User: What is the target, and where does the binder sit on it?

Advisor: The target is a DUF2807 domain-containing protein from Flavobacterium, possibly just one domain of it. The site is a surface made mostly of strands, with a few loop residues.

User: Here is the target: MKNAVRVLCIAMCSMLAHAQEKRNPGHFTGIDVRGSFNVVLSKGKEGVAIYADKSALEHIKTEVSNGVLALFVEGTHRIKGNVKIEVSYETLAQIILNGSGDITTEGTINTEDLKVQLIGSGDIALTVEARNVKASLDGSGDITLQGKATNLSAGVTGSGNLLAGRLKSGNVQAAVVGSGDCTVFASEAIRARVEGSGDISYYGNPATEDTKVSGSGSIDKK

And here is the starting minibinder, 92 residues long: SSIRYFLRNLSPDTYSMLIELKSKLKKVIENSDDDDEDDEERKEYLKEKLSDAESLISIMETGKVDDEEKAEKAFENAFDLIMLYPNLNSED

Predicted structure:
């Protein structure tokens, strides 16, 4: 009796070990991803769907504070296995990845102002249509941006790559401090600065160009 | 809180940049032309950025957050510091 029930529960638990859990943590316009989650953003009715090992779900927190949805593991718990989180947003103004996870979009983020911040070794890949985009990378990860912006400000510290050559931007400010790389598109004006060994590449043939390198890096018009 | 988690992941390159930025901001502020209204607005902006840099440096060195509102402001403004640093070098 107990062995037959255990066998059925084990088989059913194995089928459901990687389960979906839906949450409604509250209204947000910012997302703060901490750690190694794989996050997919899509426009829709606000909500969160977590796909993880059933034992991991109780340690994964989804909390809104001051309009920012924070995704993190409670305490010092170590989660084994991949965690996928689908986040449905109505409007977004801020995206933060702090760690080694991923943030991607399904569809296009349409907003007035977007701030994108990566700290660590993870990856952010977004499709954006905005007036103002500010993107910063601190560490070894990658930010990839595509779509269009009126104004782009892009900053890299460390060794990572900020790839915004497919983000059609009018006015661009770009800065690389350290060994990382930045690629941008500027149709009207660019101000680009390298401090160290990293590189900036820019497309778009802007009428106004203001570039300077301090160190052994380069700034190249493509 | 969020600030403490972010501090664990800020790079040594960012720390080095903040140290140099603090030194350069002090020099630029000291050399500002007080006769120009645009210089006064720029000077006040630079003083704000100096304060932001000092707050981040202190938190990174001590691991303590003495004024959480000030630290949150400085962290949110960290992007402005990254963009400002190479521009101060180019203006020298």
């Amino acid at each position: 009796m107990k062995n037959a029930v255990r066998v059925l529960c084990i088989a059913m638990c194995s089928m459901l070990a990687h389960a979906q859990e839906k949450r409604n943590p509250g209204h947000f316009t910012g997302i703060d991803v901490r750690g190694s989650f794989n996050v997919v953003l899509s426009k829709g009715k606000e909500g969160v769907a977590i796909y993880a090992d059933k034992s991991a779900l109780e340690h994964i927190k989804t909390e809104v504070s001051n309009g920012v949805l924070a995704l993190f593991v409670e305490g010092t718990h170590r989660i084994k296995g991949n965690v996928k989180i689908e986040v449905s947003y109505e409007t977004l103004a801020q995206i933060i990845l702090n760690g080694s996870g991923d943030i991607t979009t399904e569809g296009t983020i349409n907003t007035e102002d977007l701030k994108v911040q990566l700290i660590g070794s993870g990856d952010i890949a977004l499709t954006v249509e905005a007036r103002n985009v500010k993107a910063s990378l601190d560490g070894s990860g990658d930010i990839t941006l595509q779509g269009k912006a009126t104004n782009l400000s892009a900053g890299v510290t460390g060794s990572g790559n900020l790839l915004a050559g497919r983000l059609k931007s009018g006015n661009v400010q770009a800065a690389v401090v350290g060994s990382g790389d930045c690629t941008v598109f500027a149709s009207e004006a660019i101000r680009a600065r390298v401090e160290g060994s990293g590189d900036i590449s820019y497309y778009g043939n802007p009428a106004t160009e203001d570039t300077k390198v301090s160190g052994s890096g380069s700034i190249d018009k493509k | 809180s969020s600030i403490r988690y972010f501090l664990r992941n800020l790079s040594p390159d960012t720390y080095s940049m903040l140290i140099e930025l603090k030194s350069k901001l002090k020099k630029v502020i000291e050399n500002s032309d007080d006769d120009d209204e645009d210089d006064e607005e720029r000077k006040e902006y630079l003083k704000e950025k100096l304060s932001d840099a000092e707050s981040l440096i202190s938190i990174m060195e001590t691991g303590k957050v003495d004024d959480e509102e000030k630290a949150e402001k400085a962290f949110e403004n960290a992007f402005d510091l990254i963009m400002l640093y190479p521009n101060l070098n180019s203006e020298d």

How do they meet?

Advisor: The structures and binding outcomes here are all computed, with no affinity measurements behind them. Binder helix 1 lies by target D32, R34 and N98. The following loop and helix 2 cover target I119, D138, T157 and V177, while helix 4 runs from target K115 across to R193 and K212. This design is the initial baseline.

User: What does A78Q do in binder helix 4?

Advisor: It is expected to help. Alanine has no consistent contact with the target, whereas glutamine reaches far enough to hydrogen-bond to target D138. That added polar contact may outweigh the loss of a backbone hydrogen bond from binder S90 to target K212. A78Q enters the baseline.

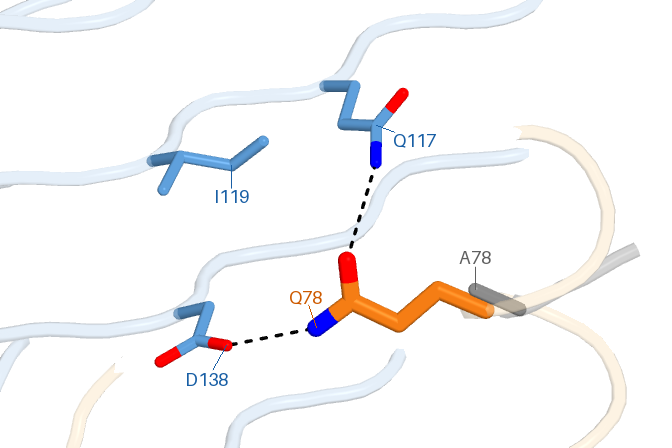
A78Q beside target Q117, I119 and D138, with the old side chain gray, the new one orange and target residues blue. The close-ups each come from a single predicted structure, whose polar contacts are dashed; the text counts only contacts that most of the models share.

User: And T14M, in helix 2?

Advisor: Predicted affinity is far lower. Threonine hydrogen-bonds to target D138 and T157, and methionine, having no hydroxyl, merely rests against them. Binder Q78 and the S11 backbone also lose their bonds to D138, and the E76 backbone lets go of target K115. A longer, nonpolar side chain seems to disrupt a polar network, so T14 stays.

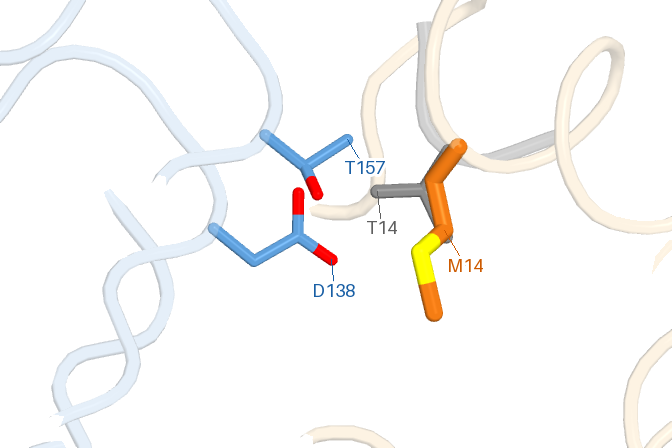
T14M with target D138 and T157.

User: How does F6Y fare in helix 1?

Advisor: It ranks about the same. Tyrosine keeps the ring's contacts with target D32 and N98 and adds a hydrogen bond to D32, while binder M83 slips off target A154. The extra bond brings no evident gain, and the baseline keeps phenylalanine.

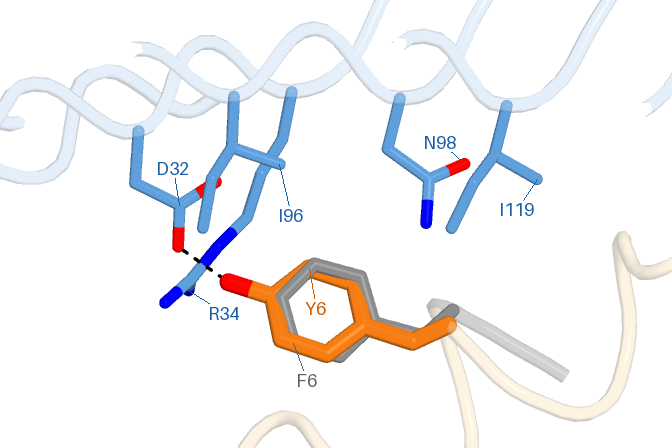
F6Y among target D32, R34, I96, N98 and I119.

User: What about S11D, in the loop after that helix?

Advisor: The modelled interface deteriorates sharply. Serine hydrogen-bonds to target D138 through both side chain and backbone. Aspartate touches target G139, but gives up that bonding and brings a negative charge up to D138. Repulsion is the likely cause, and binder Y5 and F6 lose contacts around target N98 as well. Serine remains.

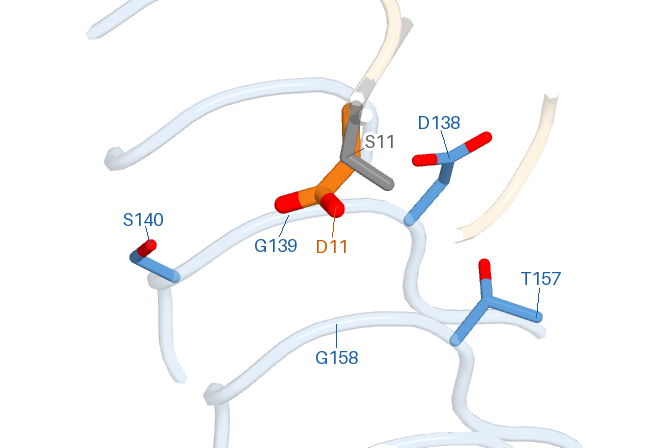
S11D near target D138, G139, S140, T157 and G158.

User: What happens with I82T in helix 4?

Advisor: This design ranks far worse. Isoleucine lies against target G155 and T157, where the glycine leaves room for a bulky hydrophobic group. The threonine variant cannot be placed reliably on the target, so its contacts are unknown. A smaller, more polar side chain plausibly fills that space poorly. I82 is retained.

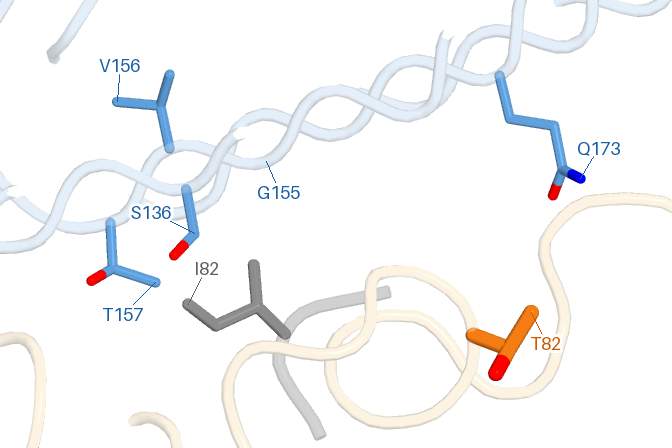
I82T laid onto the earlier design's pose, with target S136, G155, V156, T157 and Q173.

User: How about M17A in helix 2?

Advisor: Predicted affinity decreases. Methionine leans on target V177, which alanine hardly reaches. Binder F6, L10 and F79 pick up contacts, but T14 loses its hydrogen bond to target T157, Q78 its bond to D138, and I82 its contact with G155. The long side chain may both cover V177 and steady its neighbors. The substitution is dropped.

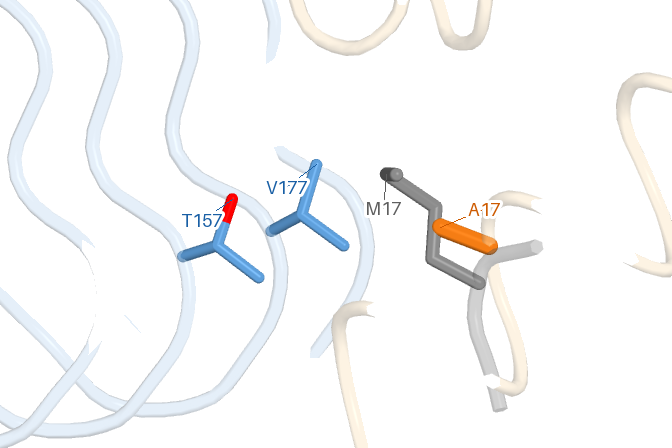
M17A with target T157 and V177.

User: What does D13E do in the same helix?

Advisor: Predicted affinity is essentially unchanged. Both acidic residues touch target G158, so the extra length seems to matter little. Farther away, binder S90 settles against target R193 and K212, while N87 loses a hydrogen bond to R193. The baseline keeps D13.

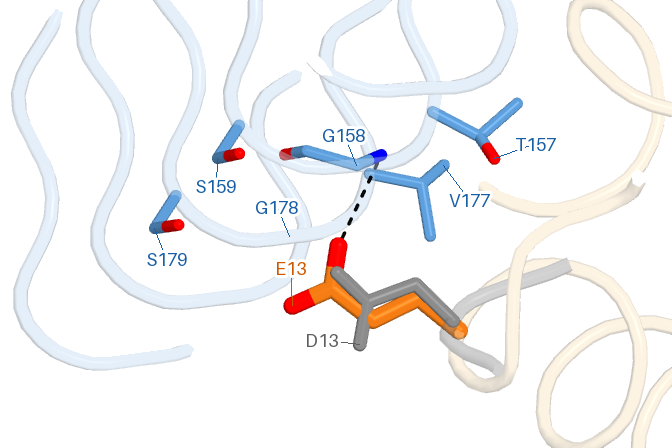
D13E near target T157, G158, S159, V177, G178 and S179.

User: And M17L?

Advisor: It is expected to hurt. Leucine still contacts target V177, and binder F6 gains a contact with target I119, but binder T14 and I82 both lose their interactions with target T157. As with alanine, the surroundings shift, which suggests that methionine's reach and flexibility matter beyond simply touching V177. Methionine stays.

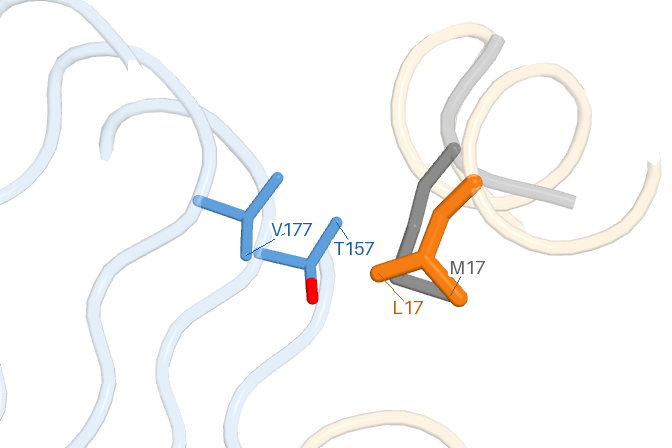
M17L with target T157 and V177.

User: What comes of P86I in helix 4?

Advisor: Predicted affinity drops steeply. Proline sits against target R193, and isoleucine touches both R193 and A175. Binder Y5 and F75 gain contacts too, but M17, I82 and M83 come away from target V177, G155 and A154, respectively. The branched side chain may prop the binder off its neighboring contacts. It is not carried forward.

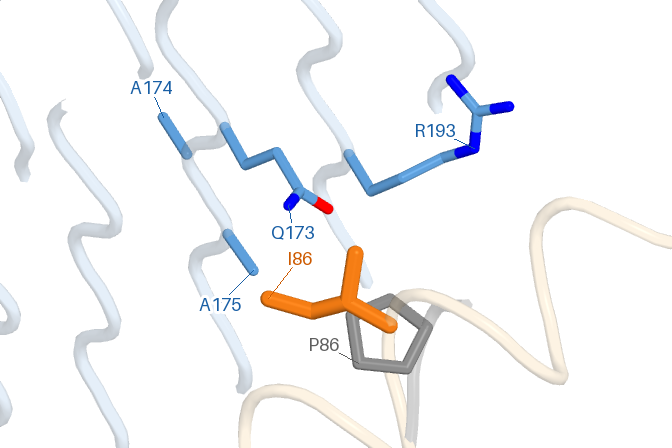
P86I, with the old binder laid onto the new pose, beside target Q173, A174, A175 and R193.

User: And N87W, next door?

Advisor: That design ranks worse. Asparagine hydrogen-bonds to target R191 and R193. Tryptophan can stack against arginine in principle, but here it only grazes the pair, so it probably sacrifices the bonds for little return. Binder F6 and M83 also lose contacts, though L10 gains one. N87 stays.

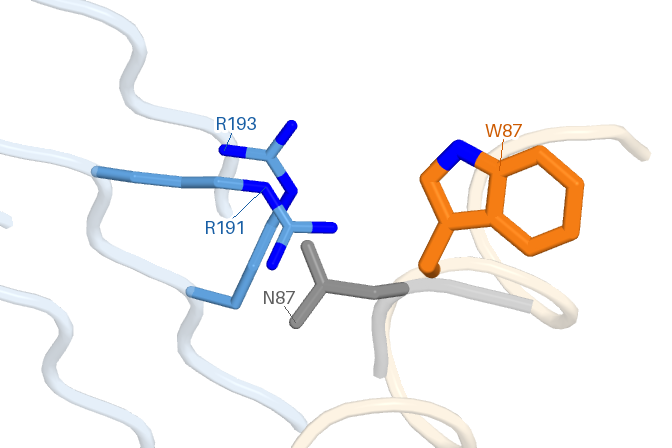
N87W with target R191 and R193.

User: How does S90D compare with the baseline?

Advisor: It ranks about level. Serine only brushes target R191 and R193, whereas aspartate forms salt bridges with both and with K212. However, binder N87 loses its bond to R193, and helix 1 trades some contacts for others. Those losses, or the cost of stripping water from charged groups, may cancel the attraction. Serine is kept.

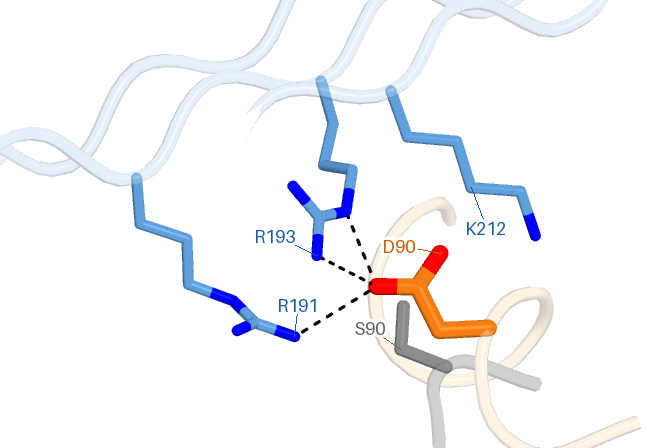
S90D with target R191, R193 and K212.

User: What about E76G, earlier in helix 4?

Advisor: The modelled interface holds steady. Binder E76 hydrogen-bonds to target K115 through its backbone, and glycine does the same, so the side chain appears dispensable for this contact. The baseline keeps glutamate.

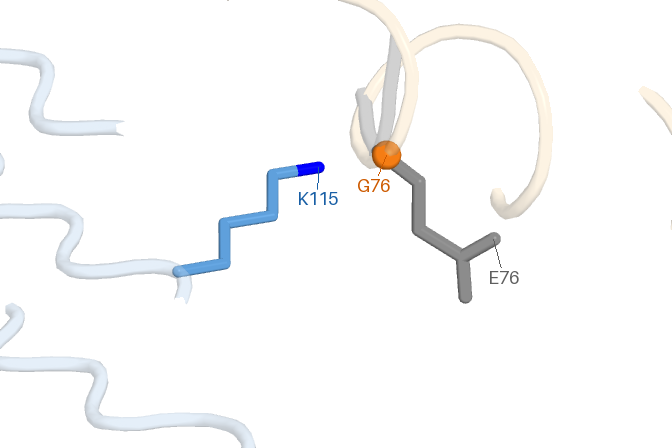
E76G with target K115.

User: Back in helix 1, what does F6N do?

Advisor: Predicted affinity increases. Where phenylalanine only rests against target D32 and N98, asparagine hydrogen-bonds to both and also engages N98 through its backbone. Tyrosine's bond to D32 brings no gain, so the advantage may lie in a compact amide that pairs with both polar partners. The design improves despite losing the bond from binder Q78 to target D138 and the contact from binder M83 to target A154. F6N joins A78Q in the baseline.

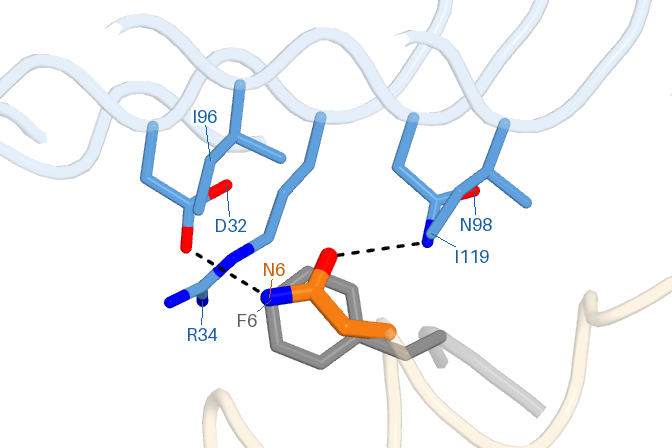
F6N among target D32, R34, I96, N98 and I119.

User: And M17P?

Advisor: It is expected to hurt badly. Proline still touches target V177, and binder E20 no longer sits close to the similarly charged target E195, so the contacts do not explain the result. Proline lacks a backbone NH and may distort helix 2; like alanine and leucine, it also lacks methionine's reach. M17 remains.

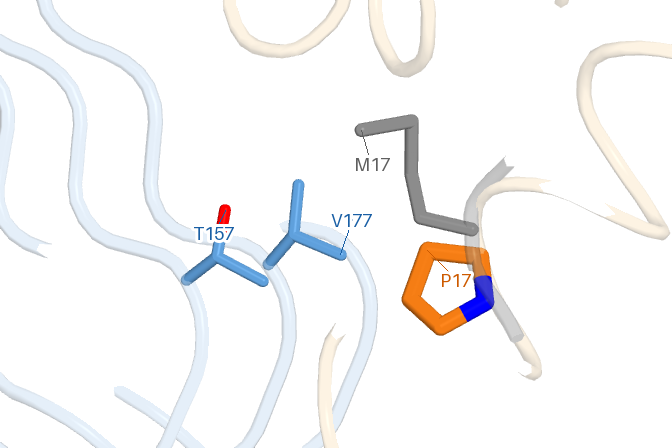
M17P with target T157 and V177.

User: What is the effect of P86A?

Advisor: The modelled interface improves. Alanine keeps proline's contact with target R193. Binder L10 now touches target D138, binder F75 meets target I96 and forms a backbone hydrogen bond to Q117, and the acidic pairing of binder E20 with target E195 disappears. Binder Y5 loses a bond to the target N98 backbone, and binder D13 leaves target G158. Isoleucine also removes the proline yet fares far worse, so the benefit probably comes from being both small and well suited to a helix. P86A enters the baseline.

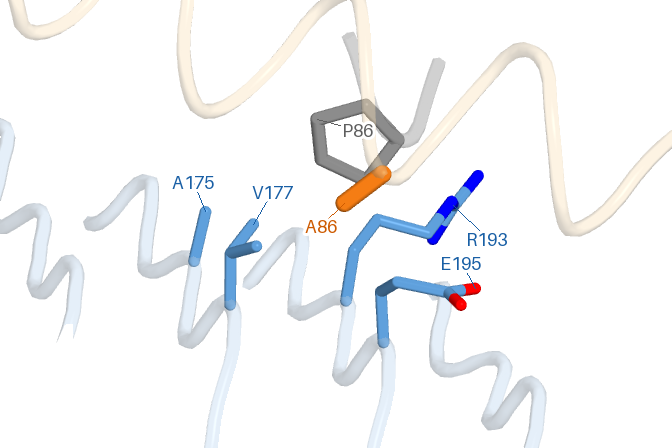
P86A with target A175, V177, R193 and E195.

User: Which design comes out best overall?

Advisor: The one carrying A78Q, F6N and P86A. It ranks far better than the start, and its interface is predicted with confidence. Binder Q78 now hydrogen-bonds to target Q117 and lies against S136, so its earlier bond to D138 is not a fixed feature.

Its sequence is: SSIRYNLRNLSPDTYSMLIELKSKLKKVIENSDDDDEDDEERKEYLKEKLSDAESLISIMETGKVDDEEKAEKAFENQFDLIMLYANLNSED

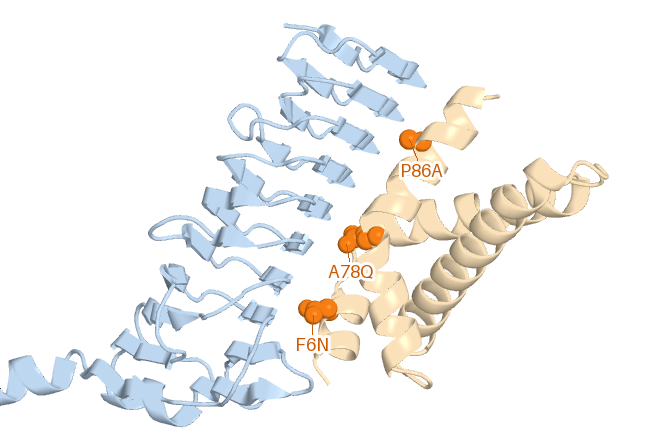
The whole final complex, with the target pale blue, the binder pale orange and the side chains that differ from the start as orange spheres.

User: So what does this target want from a binder?

Advisor: The predictions favor neutral hydrogen-bonding side chains at its polar patches: binder N6 for target D32 and N98, binder S11 and T14 for target D138, binder Q78 near target Q117, and binder N87 for target R191 and R193.

They also favor well-fitted nonpolar groups, with binder M17 on target V177, I82 over G155, and a small alanine at binder position 86 against R193. Binder F75, F79 and M83 cover much of the strand surface too, though no substitution tests them.

Binder positions 13, 76 and 90 tolerate the substitutions tried, but even new salt bridges at 90 bring no predicted gain. The things to avoid are a negative charge at binder 11, a long nonpolar side chain at 14, shorter residues or proline at 17, a smaller polar residue at 82, and bulk at 86 or 87.